# Nanobody design against GTP cyclohydrolase, round by round

The target is GTP cyclohydrolase from Lactobacillaceae.

Target sequence: MFESNHARYASYGTVAALPGEMIDAVWQIIDDDLQGLFPLANLLTFKLHNNQGQTTFEYVQTDDDQEVTLRAGFDTQFGYTPELPATVLAYDDGDSQIILLPSETAEH

Starting nanobody, numbered sequentially along the chain: QVQLVESGGGLVQAGGSLRLSCAASGSIINPLKMGWYRQAPGKQRELVAAIHMGGRIKYADSVKGRFTLSRDNAKNTVYLQMNSLKPEDTAVYYCNVILAGTYWGQGTQVTVSS

In silico complex, binder last:
Amino acid sequence: MFESNHARYASYGTVAALPGEMIDAVWQIIDDDLQGLFPLANLLTFKLHNNQGQTTFEYVQTDDDQEVTLRAGFDTQFGYTPELPATVLAYDDGDSQIILLPSETAEH
Amino acid sequence: QVQLVESGGGLVQAGGSLRLSCAASGSIINPLKMGWYRQAPGKQRELVAAIHMGGRIKYADSVKGRFTLSRDNAKNTVYLQMNSLKPEDTAVYYCNVILAGTYWGQGTQVTVSS
């Protein structure tokens, strides 16, 4: 999952909500920090946190019972603003990969 | 919350057919994935068939040509038509739906006897 030789996209909502450098950072975390440590699922969840005015991405992994099995924080030098989405998702269908917002694949 | 209602499992002789259904209740839009996994005793859960956002359907190699996944868009229901069943298809079959979270059904037993 998430092999970098597959096509990669960002949703319209993601492009509107995140600077391109933050979108690139999500891909870099997947490629450089997560890949090869353990099998990646179809859906990856990243939470954005205010870390003293800078943005930290937190990767959160859950099991089938929704219990957290891993949290990993990735500090950045990108400025944090309250308008940033609290969560971004990465989804891989096996051939194409997309970063999107939770609201773009909503339940009720 | 999304609730998944599964049906259609049972006991069947080799060469027979079964049709599994999974209805996703609630109001859902643009699901990333709807499909089926299975788990046989002592084995890891494996993908059987899934339909992804955009309509792309994927099958496990072991079921291609025998199983057909379909979706009723109006009802957010997926069906798995299982033909030419083999004893190796014996497993618990789980419905799986992905939105901003991952949801699983309770599982339905399929047993294929020789």
């Amino acid at each position: 999952m998430f092999e970098s030789n597959h096509a990669r996209y960002a949703s319209y909502g993601t492009v509107a909500a995140l600077p391109g450098e933050m979108i690139d950072a999500v891909w870099q975390i997947i490629d450089d920090d997560l890949q090869g440590l353990f099998p990646l699922a179809n859906l990856l969840t990243f939470k954005l946190h205010n870390n003293q005015g800078q943005t930290t991405f937190e990767y959160v992994q859950t099991d089938d019972d929704q219990e957290v099995t891993l949290r990993a924080g990735f500090d950045t030098q990108f400025g944090y603003t309250p308008e940033l989405p609290a969560t971004v998702l990465a989804y891989d269908d096996g051939d194409s990969q997309i970063i999107l917002l939770p609201s773009e694949t909503a339940e009720h | 919350q999304v609730q998944l209602v599964e049906s259609g499992g049972g006991l069947v002789q080799a060469g027979g057919s079964l049709r599994l259904s999974c209805a996703a209740s609630g109001s859902i839009i643009n699901p990333l994935k709807m499909g089926w996994y299975r788990q046989a005793p002592g084995k890891q859960r494996e993908l059987v068939a899934a339909i992804h956002m955009g309509g792309r359907i994927k099958y496990a190699d072991s079921v291609k040509g025998r199983f057909t996944l379909s979706r009723d868009n109006a009802k957010n229901t997926v069906y798995l038509q299982m033909n030419s069943l083999k004893p190796e298809d014996t497993a618990v079959y789980y419905c799986n739906v992905i939105l901003a979270g991952t949801y699983w059904g309770q599982g339905t037993q399929v047993t294929v006897s020789s």

Every structure and every effect on binding described here comes from computer models; none of it has been measured in the laboratory.

## Round 1

Q: L99F and A100V enlarge two neighbouring side chains in CDR3 of the starting design. How does the pair fare?

A: Together, L99F and A100V are predicted to be strongly deleterious, so the starting design remains the working design. Binder Leu99 lies against the target's Thr105 and Glu107, while Ala100 touches Pro102 and pairs backbone to backbone with Thr105. The model finds no clear placement for the edited loop. Added bulk may be poorly tolerated here, but the pair cannot say at which position.

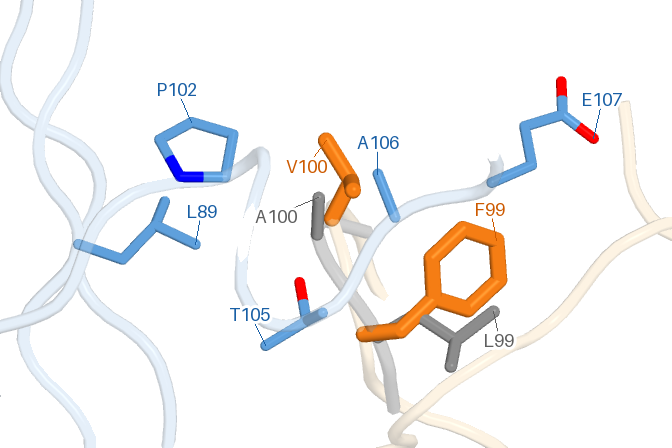
Close-up of L99F and A100V near the target's Pro102, Thr105 and Glu107, with the old side chains gray, the new ones orange and the target's residues blue. Here and below, any dashes link polar atoms that lie close in one sampled model; some don't hold up in repeat predictions, and the text doesn't count them.

## Round 2

Q: K33Q replaces a charged CDR1 side chain with a neutral, polar one. What does it do?

A: K33Q is predicted to improve binding, and it is carried forward. Lys33 hydrogen-bonds to the target's Asn42. Gln33 keeps that bond, adds one to Tyr91 and rests against Tyr91 as well. Some contacts fade elsewhere: Val2 with Glu107, Ser27 with His108, and a backbone pairing between Ala100 and Thr105. A likely reason for the gain is that a neutral amide suits these two polar partners. As the only edit, K33Q can take the credit.

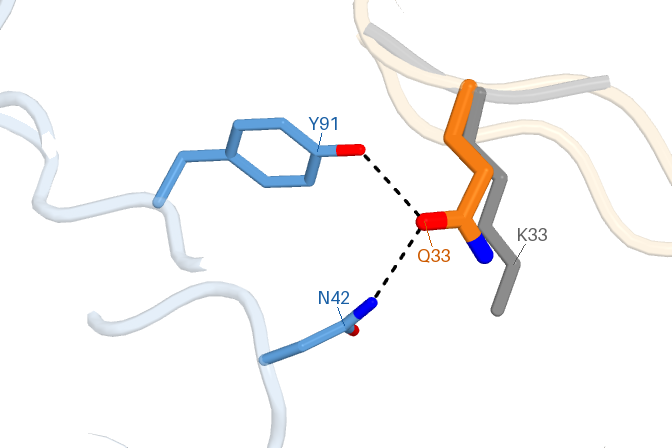
Close-up of K33Q beside the target's Asn42 and Tyr91.

## Round 3

Q: L32V trims a CDR1 side chain, and Y103F removes a hydroxyl in CDR3. What is the combined effect?

A: The combination of L32V and Y103F is much inferior by the score, and the working design is unchanged. Leu32 sits against the target's Tyr91, Leu100 and Thr105, and its backbone bonds to Tyr91; Tyr103 lies against Gln66. Neither new side chain can be placed with confidence. Valine's smaller size may leave the greasy contact underfilled, though Y103F could share the blame.

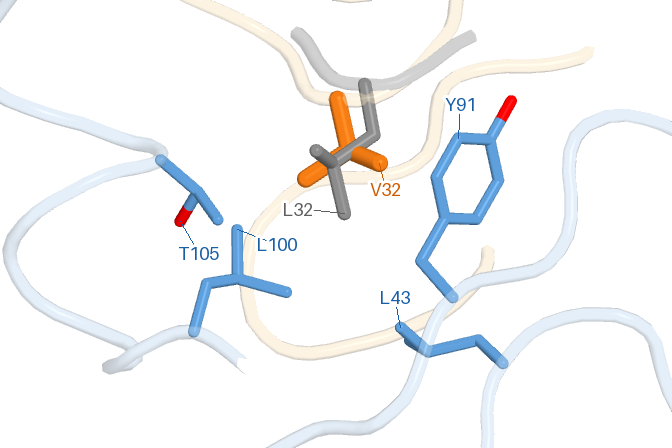
Close-up of L32V near the target's Leu43, Tyr91, Leu100 and Thr105.

## Round 4

Q: Q33V puts a purely hydrophobic side chain in CDR1, while A100S adds a hydroxyl in CDR3. Does the working design gain or lose?

A: It loses heavily: Q33V with A100S is predicted to impair binding by a wide margin, and neither edit is kept. Gln33 bonds to the target's Asn42 and Tyr91, and Ala100 touches Pro102 while its backbone bonds to Thr105. The model gives no reliable position for either replacement. Valine's side chain cannot hydrogen-bond, which probably hurts at position 33, but the share due to A100S is unknown.

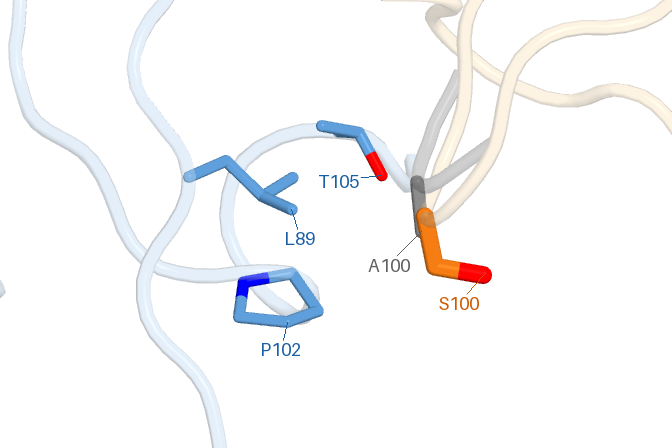
Close-up of A100S near the target's Leu89, Pro102 and Thr105.

## Round 5

Q: L99F now stands alone, placing an aromatic ring in CDR3. What follows?

A: On its own, L99F is predicted to be deleterious, and Leu99 stays. In the working design Leu99 makes only light contact with the target's Leu43, Leu89 and Thr105. Phe99 actually gains there, lying against Thr105 with a backbone bond to it, but neighbouring Ala100 loses its contact with Pro102. The larger ring may disturb its neighbour, so a better local contact does not guarantee a better design.

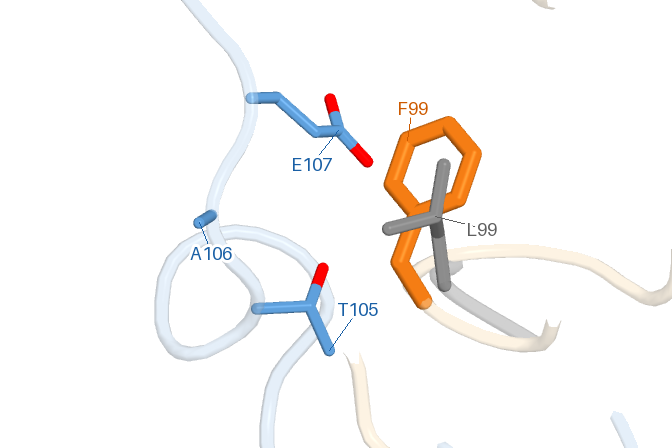
Close-up of L99F near the target's Thr105, Ala106 and Glu107.

## Round 6

Q: N30F in CDR1 and R56Y in CDR2 both introduce aromatic rings. How does the working design respond?

A: N30F plus R56Y is predicted to be strongly deleterious, so both original residues remain. Asn30 has slight contact with the target's Glu104 and Thr105, and Arg56 with Asp93. The edited design has no dependable pose. Replacing Arg56 gives up a positive charge near an acidic residue, a plausible cost, but the pair does not separate that from the effect of N30F.

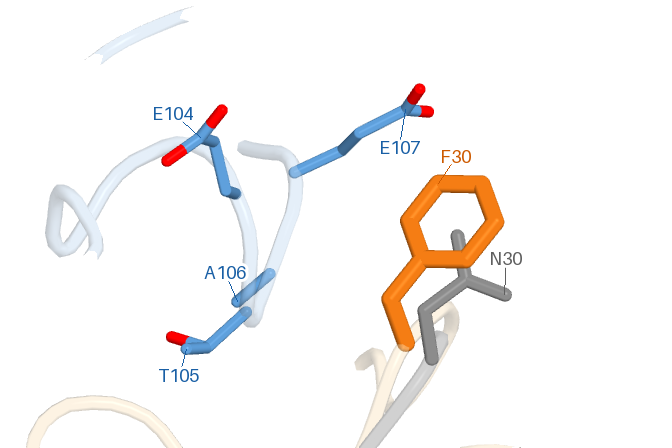
Close-up of N30F near the target's Glu104, Thr105, Ala106 and Glu107.

## Round 7

Q: R56W places a large aromatic in CDR2, and L99V shortens a CDR3 side chain. Where does this lead?

A: By the score, R56W with L99V is far inferior, and the working design stands. Arg56 lies lightly by the target's Asp93, and Leu99 lightly by Leu43, Leu89 and Thr105. No trustworthy contacts can be read for the new residues. Loss of Arg56's positive charge may again matter, while L99V may add its own cost.

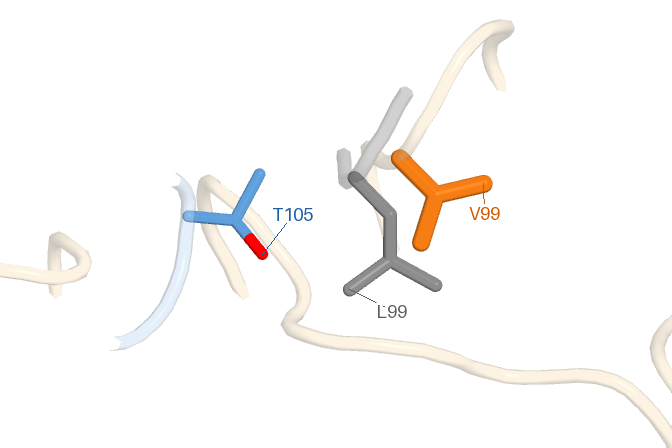
Close-up of L99V near the target's Thr105.

## Round 8

Q: N30H changes one polar CDR1 side chain for another, and G101A adds a single methyl in CDR3. Is there an effect?

A: N30H and G101A together are predicted to be neutral, and they are not carried forward. His30 keeps the same slight contact with the target's Glu104 and Thr105 that Asn30 has. Ala101 retains Gly101's light touch on Leu43 and adds one on Gln66. So little changes at the interface that a flat result is unsurprising.

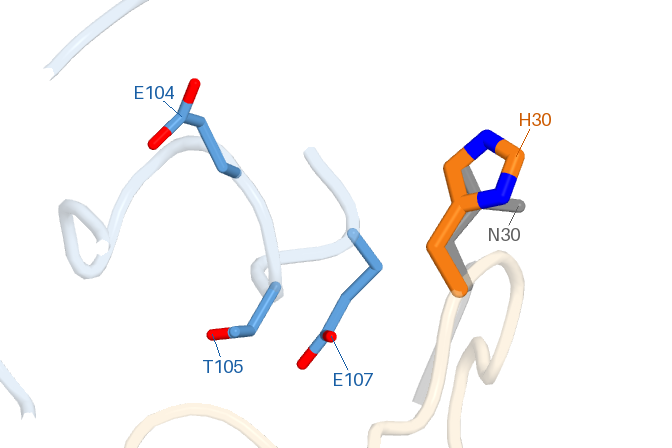
Close-up of N30H near the target's Glu104, Thr105 and Glu107.

## Round 9

Q: L32M swaps in a longer, more flexible CDR1 side chain, and A100P puts a proline in CDR3. What is the outcome?

A: L32M with A100P is predicted to impair binding severely, and both are dropped. Leu32 rests on the target's Tyr91, Leu100 and Thr105; Ala100 touches Pro102 and bonds to Thr105 through its backbone. The model cannot settle the edited residues. Proline restricts the backbone, which may be costly in a loop that bonds through it, but L32M is not cleared.

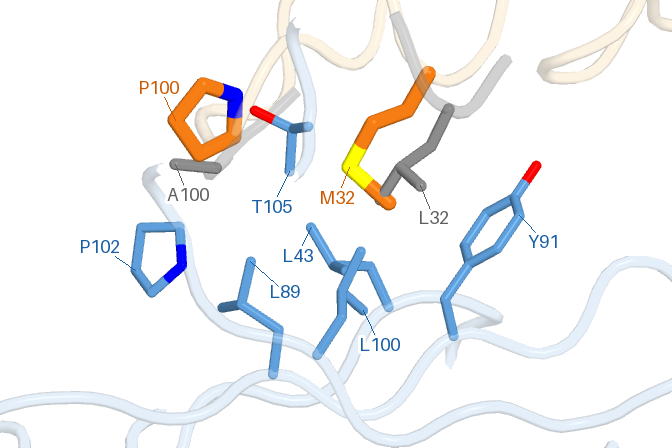
Close-up of L32M and A100P near the target's Tyr91, Leu100, Pro102 and Thr105.

## Round 10

Q: L32Y brings an aromatic into CDR1, and T102D brings a negative charge into CDR3. How do they score?

A: Very poorly: L32Y and T102D together are predicted to be strongly deleterious, and the working design keeps Leu32 and Thr102. Leu32 has its contacts with the target's Tyr91, Leu100 and Thr105, while Thr102 bonds to Gln66 through its backbone. Neither replacement has a clear position. Tyrosine's extra size may not fit where leucine does, though the new charge could be equally responsible.

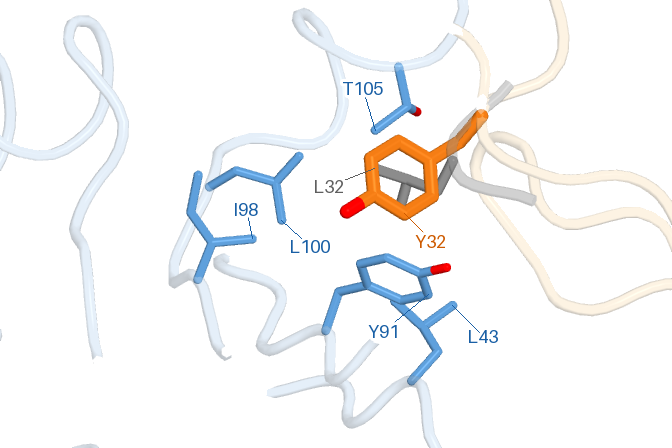
Close-up of L32Y, laid onto the earlier design's pose, near the target's Tyr91, Leu100 and Thr105.

## Round 11

Q: S27N enlarges a polar CDR1 side chain, and I98V trims a hydrophobic one in CDR3. What changes?

A: S27N with I98V is predicted to be beneficial, and both edits join the working design. Ser27 has no steady contact with the target, whereas Asn27 pairs backbone to backbone with His108. Val98 keeps Ile98's contacts with Leu43 and Tyr91, so a slightly smaller hydrophobic residue still serves there. The contacts do not show how the gain divides between the two.

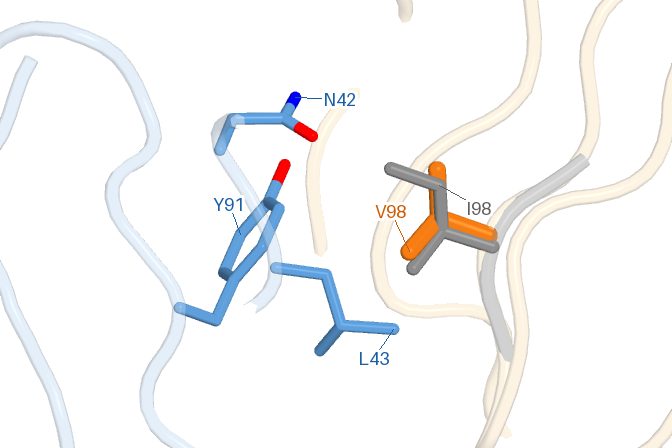
Close-up of I98V near the target's Asn42, Leu43 and Tyr91.

## Round 12

Q: G101R adds a long, positively charged side chain to CDR3, while Y103I replaces an aromatic with an aliphatic. What is the result?

A: G101R and Y103I are together superior by the score, and both are carried forward. Gly101 only grazes the target's Leu43; Arg101 lies against Gln66 and forms a salt bridge with Glu107. Tyr103's contact with Gln66 gives way to a slight one between Ile103 and Glu107. Leu99 also gains contact with Glu107, and Ala100 pairs with Thr105 again, while Gln1 loses a backbone bond to Glu107. Opposite charges at Arg101 and Glu107 probably help, but the edits were not tested apart.

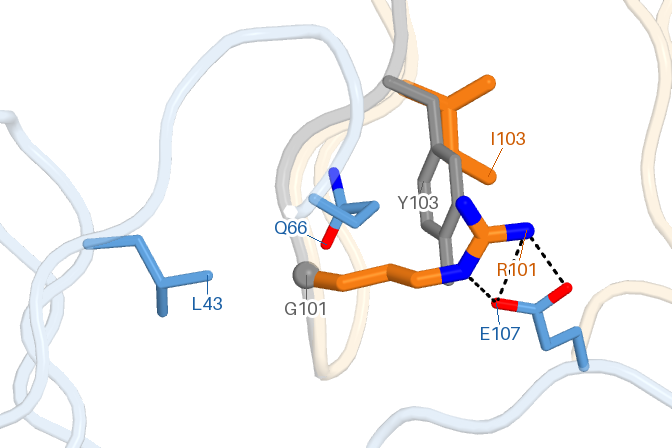
Close-up of G101R and Y103I near the target's Leu43, Gln66 and Glu107.

## Round 13

Q: H52F makes a CDR2 side chain more hydrophobic, and T102Q lengthens a polar one in CDR3. Do they help?

A: Yes, H52F plus T102Q is predicted to improve binding, and the working design takes up both. His52 bonds to the target's Tyr91 and to the backbone of Asp93; Phe52 gives up those bonds but still lies against Asp93. Gln102 keeps the backbone bond to Gln66 and adds a bond to Asn42. That extra polar contact may outweigh the lost ones, though the separate contributions are unknown.

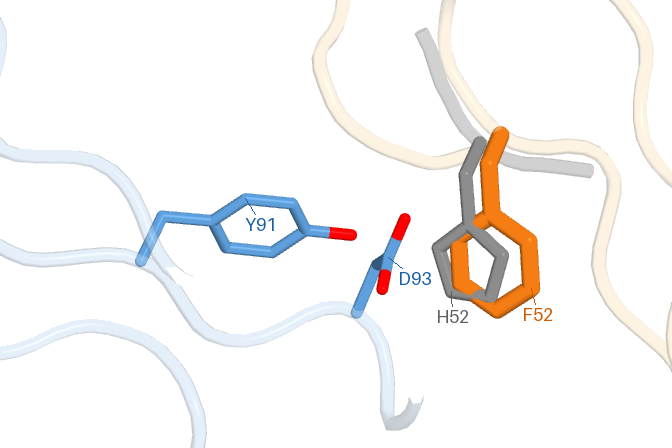
Close-up of H52F near the target's Tyr91 and Asp93.

## Round 14

Q: F52L replaces the CDR2 ring with a smaller aliphatic, and R101G strips the side chain from CDR3 position 101. What happens?

A: F52L with R101G is predicted to be strongly deleterious, so Phe52 and Arg101 stay. Leu52 still touches the target's Asp93, but Gly101 loses the Gln66 contact and the Glu107 salt bridge. Val2's contacts with Glu107 and Asn27's pairing with His108 vanish too. New bonds from Tyr37 to Asn42 and from Lys58 to Asp93 and Asp95 do not make up for this. The lost charge pair is a likely contributor, not a proven sole cause.

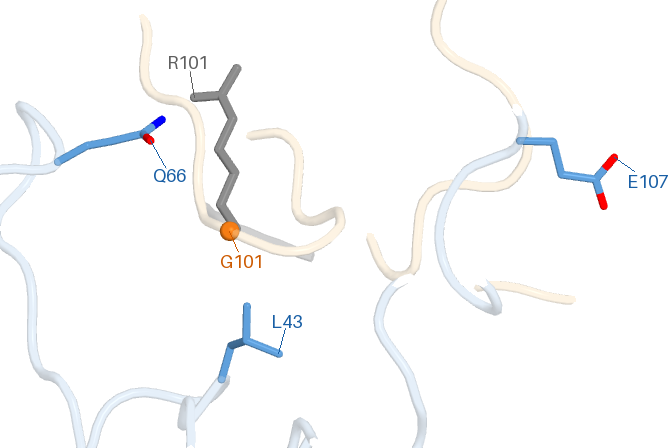
Close-up of R101G near the target's Leu43, Gln66 and Glu107.

## Round 15

Q: Q33L makes CDR1 position 33 hydrophobic, and R101N swaps a charged CDR3 side chain for a shorter neutral one. What does the model say?

A: Q33L and R101N are jointly predicted to impair binding greatly, and neither is retained. Gln33 bonds to the target's Asn42 and Tyr91; Arg101 contacts Gln66 and pairs with Glu107. The replacements have no firm pose. Leucine's side chain cannot hydrogen-bond and asparagine carries no charge, so either edit could plausibly hurt.

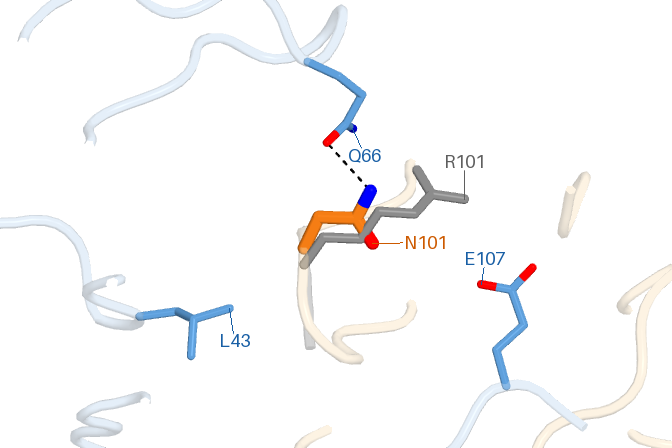
Close-up of R101N near the target's Leu43, Gln66 and Glu107.

## Round 16

Q: F52D puts a negative charge in CDR2, and L99V shortens CDR3's Leu99. How does the working design fare?

A: F52D with L99V is much inferior by the score, and the working design is unchanged. Phe52 lies against the target's Asp93, and Leu99 against Thr105, Ala106 and Glu107. No confident contacts emerge for either new residue. Asp52 would bring a negative charge near an acidic target residue, a probable penalty, but L99V may contribute.

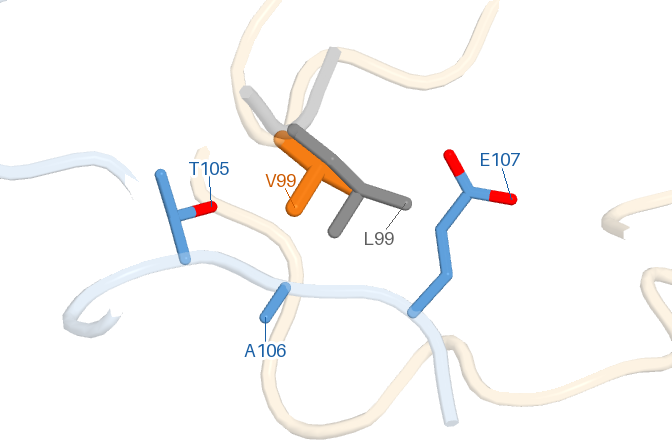
Close-up of L99V, laid onto the earlier design's pose, near the target's Thr105, Ala106 and Glu107.

## The resulting design

The best design is the one reached in round 13. It carries K33Q, S27N, I98V, G101R, Y103I, H52F and T102Q, and is predicted to be far superior to the start, with a confidently modelled interface.

Final sequence: QVQLVESGGGLVQAGGSLRLSCAASGNIINPLQMGWYRQAPGKQRELVAAIFMGGRIKYADSVKGRFTLSRDNAKNTVYLQMNSLKPEDTAVYYCNVVLARQIWGQGTQVTVSS

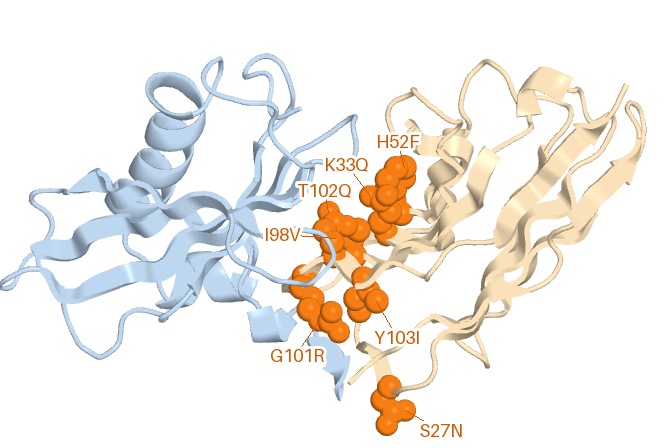
The whole final complex, with the target pale blue, the binder pale orange and the side chains that differ from the start shown as orange spheres.

## What this target wants from a binder

The predictions favor a hydrophobic core flanked by polar and charged contacts. Binder Leu32 serves the patch formed by the target's Tyr91, Leu100 and Thr105; valine, methionine and tyrosine all fared badly there, though always alongside another edit. Position 98 accepts a branched aliphatic against Leu43 and Tyr91. Leu99 seems best left alone: phenylalanine is worse even by itself, and valine appears only in failing pairs. Small Ala100 also looks worth keeping, since every pair that changed it did poorly.

At position 33, a neutral side chain able to hydrogen-bond to Asn42 and Tyr91 is favored. Glutamine beats lysine in a clean comparison, while valine and leucine sit in failing pairs. Glutamine at 102 offers a further bond to Asn42.

Charge should complement the target's acidic residues. Arg101 faces Glu107, and Arg56 faces Asp93 and Asp95 in the final model; pairs that removed either arginine were strongly disfavored. Phenylalanine at 52 appears in the best design, while aspartate there risks repulsion from Asp93. Position 30 looks tolerant of a polar swap, but an aromatic there is doubtful.

What to avoid, on these predictions, is resizing Leu32 or Leu99, making position 33 purely hydrophobic, or discarding the arginines. Most of these lessons rest on paired edits, so single-edit tests would sharpen them.